The target was the Se/S carrier protein-like domain-containing protein from Bacillota.

Target sequence: MTLYIKVGSITNAQRSQRSLRQKGYKSIIKKLENPSPQDGCGYMVVVNTYTEEPISILIKEGIQIRGVERK

Starting antibody Fv, with the heavy chain (HC) and light chain (LC) each numbered sequentially: VH: EVQLLESGGGLVQPGGSLRLSCAASGFTFSYYNMAWVRQAPGKGLEWVSRIFVGGDDTHYADSVKGRFTISRDNSKNTLYLQMNSLRAEDTAVYYCAGYSIIFYSSGGSSGGNALEHWGQGTLVTVSS VL: DIQMTQSPSSLSASVGDRVTITCRASQSISSYLAWYQQKPGKAPKLLIYKASNLHTGVPSRFSGSGSGTEFSLTISGLQPDDFATYYCQQNYGLRSTFGQGTKVEIK

Folding the sequences together gives this model.
Amino acid sequence: MTLYIKVGSITNAQRSQRSLRQKGYKSIIKKLENPSPQDGCGYMVVVNTYTEEPISILIKEGIQIRGVERK
Amino acid sequence: EVQLLESGGGLVQPGGSLRLSCAASGFTFSYYNMAWVRQAPGKGLEWVSRIFVGGDDTHYADSVKGRFTISRDNSKNTLYLQMNSLRAEDTAVYYCAGYSIIFYSSGGSSGGNALEHWGQGTLVTVSS
Amino acid sequence: DIQMTQSPSSLSASVGDRVTITCRASQSISSYLAWYQQKPGKAPKLLIYKASNLHTGVPSRFSGSGSGTEFSLTISGLQPDDFATYYCQQNYGLRSTFGQGTKVEIK
Repeated sequence: MTLYIKVGSITNAQRSQRSLRQKGYKSIIKKLENPSPQDGCGYMVVVNTYTEEPISILIKEGIQIRGVERK
Repeated sequence: EVQLLESGGGLVQPGGSLRLSCAASGFTFSYYNMAWVRQAPGKGLEWVSRIFVGGDDTHYADSVKGRFTISRDNSKNTLYLQMNSLRAEDTAVYYCAGYSIIFYSSGGSSGGNALEHWGQGTLVTVSS
Repeated sequence: DIQMTQSPSSLSASVGDRVTITCRASQSISSYLAWYQQKPGKAPKLLIYKASNLHTGVPSRFSGSGSGTEFSLTISGLQPDDFATYYCQQNYGLRSTFGQGTKVEIK
């Protein structure tokens, strides 16, 4: 199970990656090729997990999540 | 059972103010982008405003920009619309609506930001 | 703002008919198009999300198609419960817009 968490900016993606690492979650940063206006710059953190905990962590950190796709 | 319940509508004179509230239950409110949509009597739907889950990224229709302020309190599961400098053309039923940041459909595709949850509306009448 | 032009503005049809409603965007909205049904005195109800996907509990006689700028909603085998007003909406941009609505009436 993989979460694709859209966070808009590269700054938010880097902040997200650090916050997730501190909680034991490994993640990579990716960018949407054709982001919609609501996606901002289209940066995402990609996390392999079976839970929604990464979403809760980022919300608590005050990161503006633009959307989440679960694959 | 998902529920959105608007309140605070009523009769107000032009130039006046009202504050609408929308109480949410039955879903994780903090995972939802929220919007206000209005409908004047006998007319179509008009999008008014949206606020993202974090609460500090807001957008407005040109017809209300500078007069209306959308806000949310995730700890109270409540959406708000502060309406100032009201005009007769603001007379409408105001709906609270939302769409999830998390897309749960099998196949993993985005929901396209479609408004899946709606309240029953609250009537605002702006008249002398 | 992205303008959504819906046609026809109204139509009359009989139970069992096939009806098609179209919606055109003034610029590409990818597939960020939703269809809603509204009955008098009621809130709108989501029918189709992402141009072609049925929302949970929506009958299979409803279908949506299109991408980019041209979209359609089709009702195959119109039922008494389907006489209502239908709206398209783009939620692609930072500011969303609705079509003007299509009233489907009993012939």

Every structure and binding effect described here was predicted by computation, not measured.

The first trial, LC R95P, was predicted to come out far behind the incumbent, the starting design. Neither side chain made a lasting target contact. Although HC F103 gained packing with target V68, HC F52 and Y99 let go of target Q38, and HC G54 lost its hydrogen bond to target Q64. Proline may have distorted CDR-L3 and unsettled the neighbouring loops.

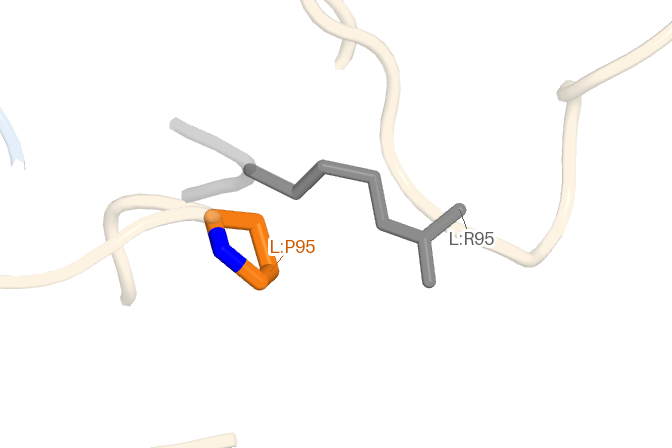
LC R95P, with no target residue near enough to draw; close-ups show the old side chain in gray, the new in orange and target residues in blue. These views use one predicted model apiece and draw its polar contacts as dashes; a bond that most other predictions lack is treated as absent in the text.

Carrying LC Y92L, the binder bound worse in the model. The CDR-L3 tyrosine had rested against target S36 and P37, whereas leucine reached only P37. A flat ring probably covered this target loop better.

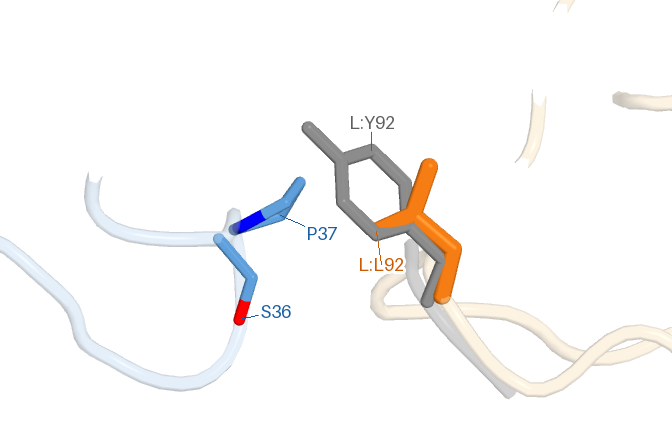
LC Y92L beside target S36 and P37.

HC R50H loosened the predicted hold on the target. The CDR-H2 arginine had only grazed target Q38, but with histidine that contact went, along with those from HC F52 and Y99 to Q38 and from HC G54 to target Q64. The long arginine apparently helped organise its neighbours.

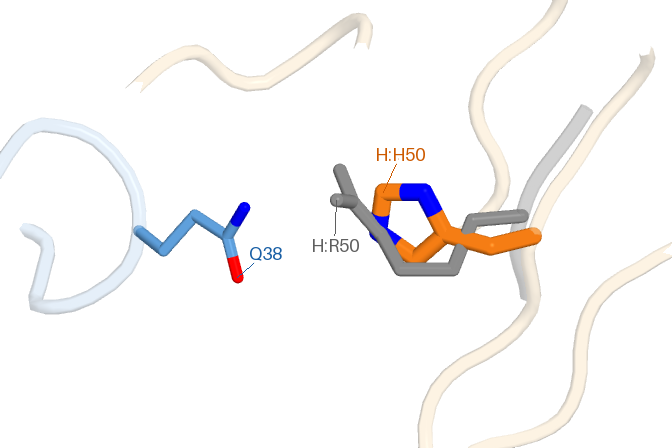
HC R50H beside target Q38.

With LC Y92M, the design was predicted to be a weaker binder. Methionine merely brushed target S36, P37 and Q38. Neither aliphatic replacement had reproduced the tyrosine's packing, suggesting that shape mattered here more than hydrophobicity.

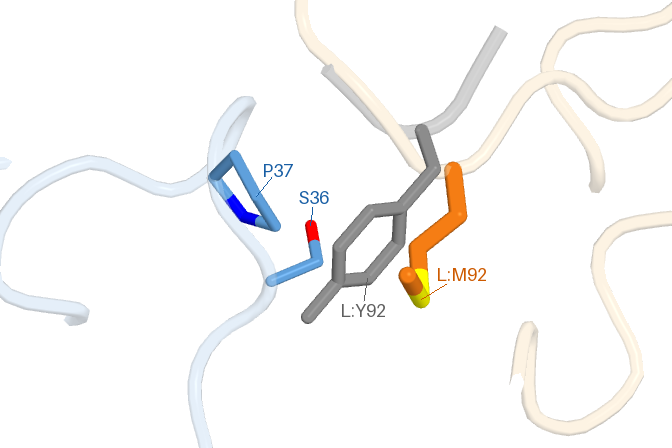
LC Y92M beside target S36 and P37.

When HC S109R was tried, modelled binding held about steady. This CDR-H3 position had no persistent target contact before or after. Hydrogen bonds appeared from HC Y104 to target E52 and from HC S105 to target E69, without evident benefit.

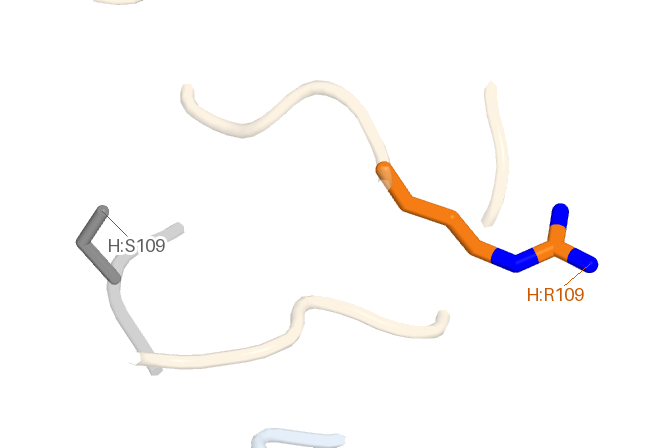
HC S109R, with the old binder laid onto the new pose and no target residue near enough to draw.

HC V53L was classed as neutral for predicted affinity. The CDR-H2 valine had lightly touched target Q64 and I65, while the longer leucine settled against target I59. That hydrophobic contact was not enough to displace the incumbent.

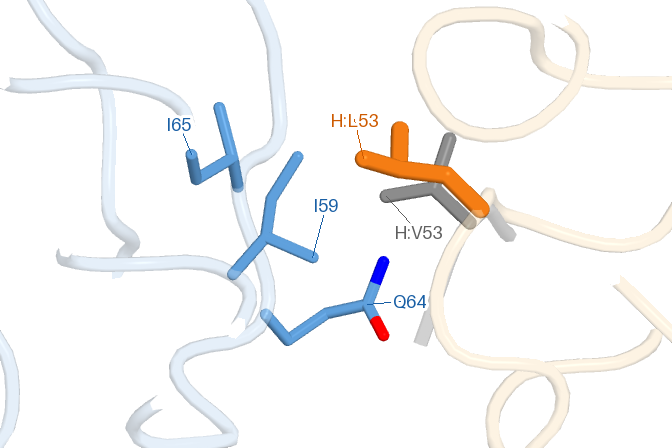
HC V53L among target I59, Q64 and I65.

HC G54A was expected to come out ahead, and it became the incumbent. Alanine kept the backbone hydrogen bond to target Q64 and added packing against that residue, while HC V53's backbone and HC D56 also formed hydrogen bonds to it. The methyl group plausibly filled a small gap and steadied CDR-H2.

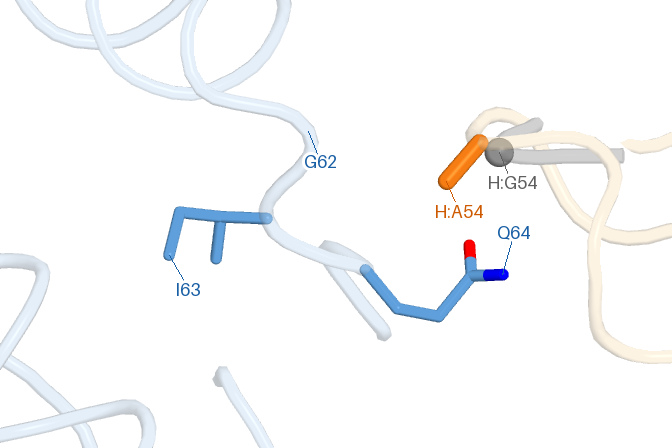
HC G54A beside target G62, I63 and Q64.

With HC I102L added, the binder bound far better in the model, and this double mutant became the incumbent. Like isoleucine, the CDR-H3 leucine lay against target I55 and V68, but its neighbour HC F103 now also lay along target G67, V68 and E69. Moving the branch away from the backbone may have seated the loop better on this hydrophobic patch between helix and strand.

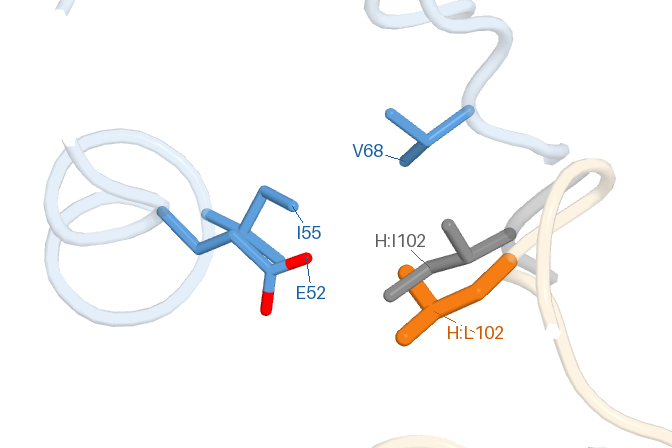
HC I102L among target E52, I55 and V68.

HC D56I left the predicted hold neither tighter nor looser. The CDR-H2 aspartate's hydrogen bond to target Q64 gave way to glancing contacts with target G62 and Q64, and HC R50 gained a hydrogen bond to target Q38. The aspartate's bond seemed dispensable, or its loss was offset.

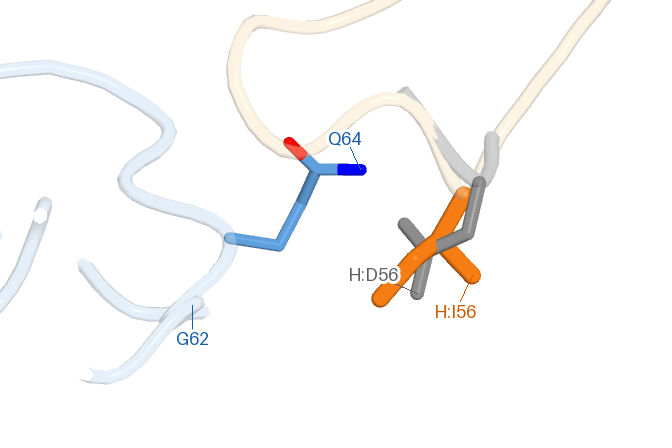
HC D56I beside target G62 and Q64.

Carrying HC A54V, the design was predicted to bind much like the incumbent. Valine retained the packing and backbone hydrogen bond with target Q64 and also reached target G62, while HC D56 lost its bond to Q64. There was apparently room for a little more bulk, but no reward, so alanine stayed.

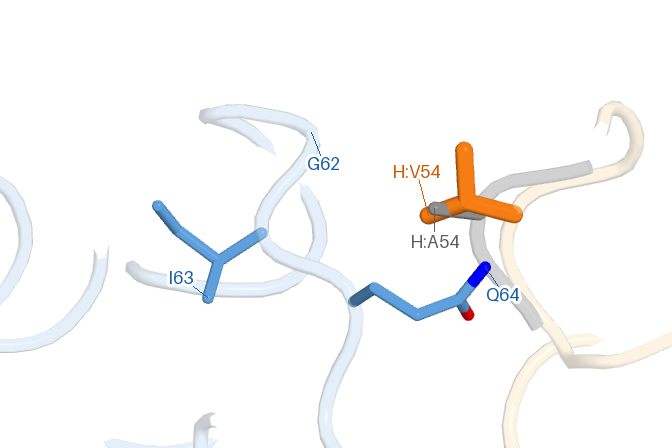
HC A54V beside target G62, I63 and Q64.

With HC V53F, modelled binding dropped steeply. The ring contacted target I59 and I65, but the backbone hydrogen bonds from HC positions 53 and 54 to target Q64 disappeared. HC Y31 also parted from target I55, and HC F52 from target Q38. Where leucine had earlier been tolerated, phenylalanine was probably bulky enough to prop CDR-H2 away.

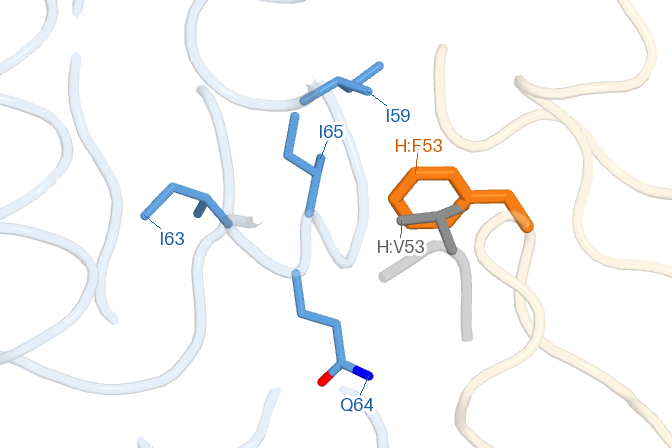
HC V53F among target I59, I63, Q64 and I65.

HC I101L was classed as strongly reducing predicted affinity. Leucine kept the contact with target I65 and the main-chain hydrogen bond with target V68, and added packing against V68. Further along CDR-H3, however, HC F103 lost target G67, and HC Y104 lost target V68 and E69. Isoleucine's beta branch may have held the loop in the extended shape needed to follow the target strand.

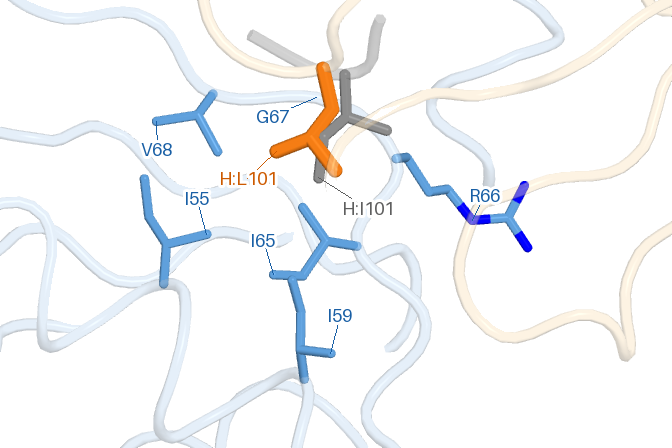
HC I101L among target I55, I59 and I65 to V68.

HC F52Y was expected to fall far behind the incumbent. The CDR-H2 phenylalanine had nestled against target Q38 and Q64. Tyrosine traded that packing for a hydrogen bond to Q38, while HC Y99 and the LC N91 side chain lost their own bonds to it. The hydroxyl seemed to intrude on an already satisfied polar network.

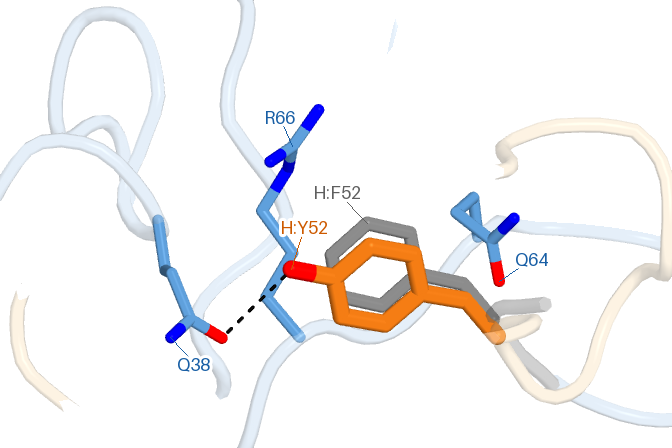
HC F52Y among target Q38, Q64 and R66.

Carrying LC L94F, the binder bound far worse in the model. Both side chains lay against target P37 and Q38, so the contacts did not explain the drop. The larger, stiffer ring may have fitted poorly in this part of CDR-L3.

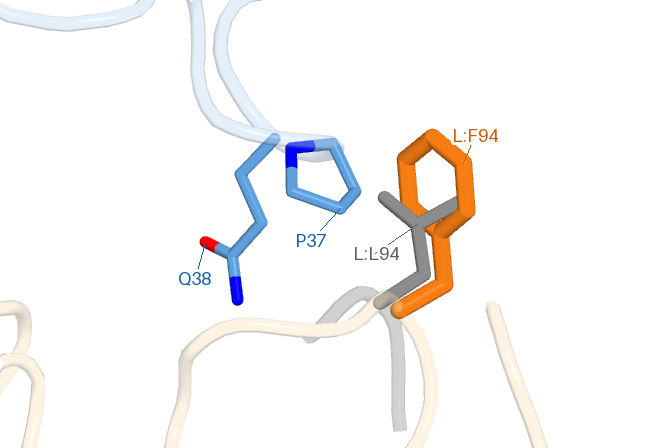
LC L94F beside target P37 and Q38.

HC F103D made little difference to the predicted hold. Aspartate gave up the ring's packing with target K6, G67, V68 and E69 and put a negative charge near E69, yet the main-chain hydrogen bond with V68 survived. The backbone therefore seemed to matter most here, which made the ring's new contacts an unlikely sole explanation for the earlier gain from HC I102L.

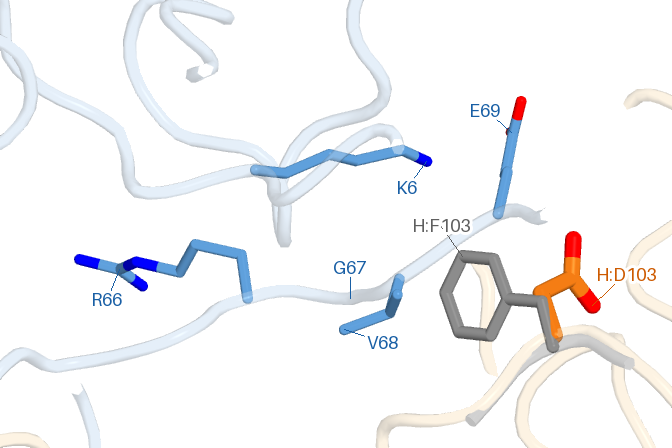
HC F103D beside target K6 and R66 to E69.

With HC Y31R, the design was predicted to be a much weaker binder. The CDR-H1 tyrosine had covered target I55 and I59. Arginine kept I55, formed a salt bridge with target E52 and hydrogen-bonded to target S56, but left I59. CDR-H3 also rearranged: HC F103 and S105 bonded to the backbone of target R70, while F103 lost target G67 and HC Y104 lost its packing with E52 and target V68. The new polar contacts apparently could not repay the lost nonpolar fit.

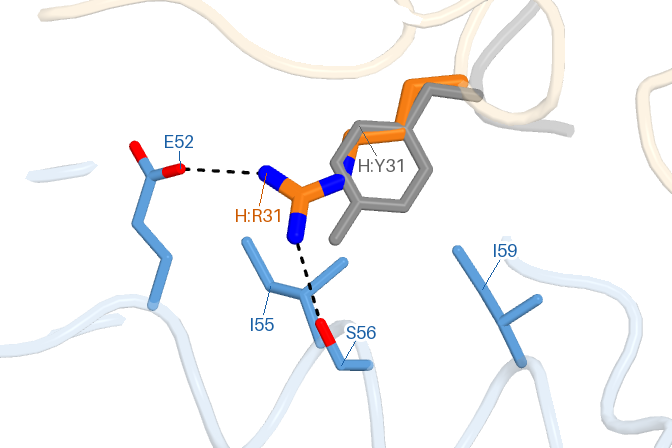
HC Y31R beside target E52, I55, S56 and I59.

When HC A54N was tried, modelled binding fell. Asparagine kept alanine's contacts and added hydrogen bonds to target Q64 and the backbone of target G62. HC D56 lost its bond to Q64, but that had been harmless with valine at position 54. More likely, the cost of stripping water from the amide outweighed its new bonds.

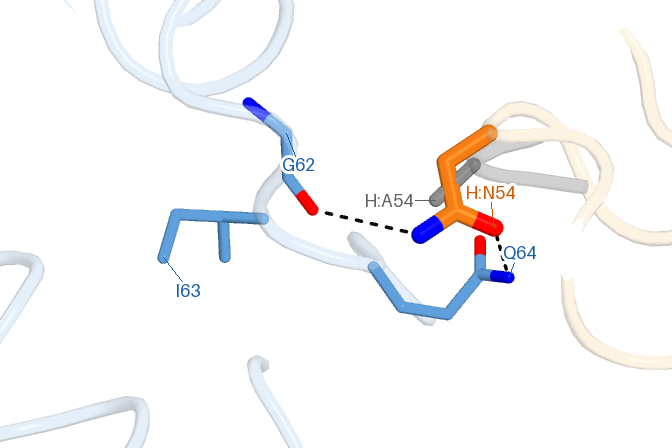
HC A54N beside target G62, I63 and Q64.

The best design overall was HC G54A+I102L, predicted to bind far better than the start, with a confidently modelled interface.

Final sequence: VH: EVQLLESGGGLVQPGGSLRLSCAASGFTFSYYNMAWVRQAPGKGLEWVSRIFVAGDDTHYADSVKGRFTISRDNSKNTLYLQMNSLRAEDTAVYYCAGYSILFYSSGGSSGGNALEHWGQGTLVTVSS VL: DIQMTQSPSSLSASVGDRVTITCRASQSISSYLAWYQQKPGKAPKLLIYKASNLHTGVPSRFSGSGSGTEFSLTISGLQPDDFATYYCQQNYGLRSTFGQGTKVEIK

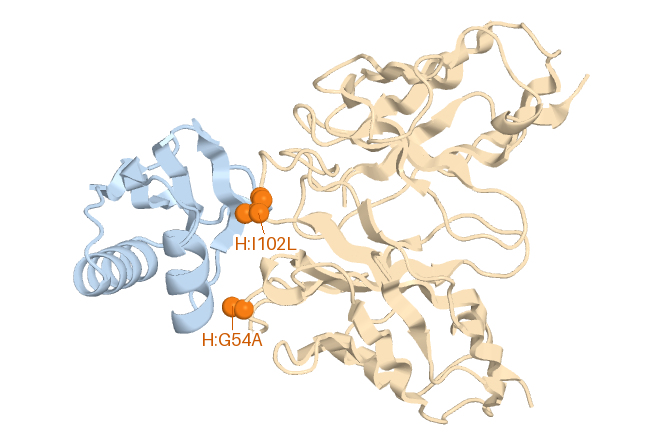
The final complex, with the target in pale blue, the binder in pale orange and the side chains changed by HC G54A+I102L as orange spheres.

For this target, the predictions favored a CDR-H3 running along the strand at target V68, with isoleucine at HC 101, leucine at HC 102 and main-chain hydrogen bonds from HC 101 and 103. They favored tyrosine at HC 31 over target I55 and I59, and, near target Q64, a modest aliphatic residue at HC 53 and alanine or valine at HC 54. Around target S36 to Q38 they favored keeping HC R50 and F52, LC Y92 and LC L94. The hydrogen bonds to Q38 from HC Y99, HC N113 and LC N91 and the salt bridge from HC D57 to target R66 were also part of the final interface, though those residues were never varied.

HC 56, 103 and 109 tolerated the changes tried. The predictions argued against proline at LC 95, phenylalanine at HC 53 or LC 94, and added polarity or charge at HC 31, 52 or 54, even when it brought new hydrogen bonds or a salt bridge.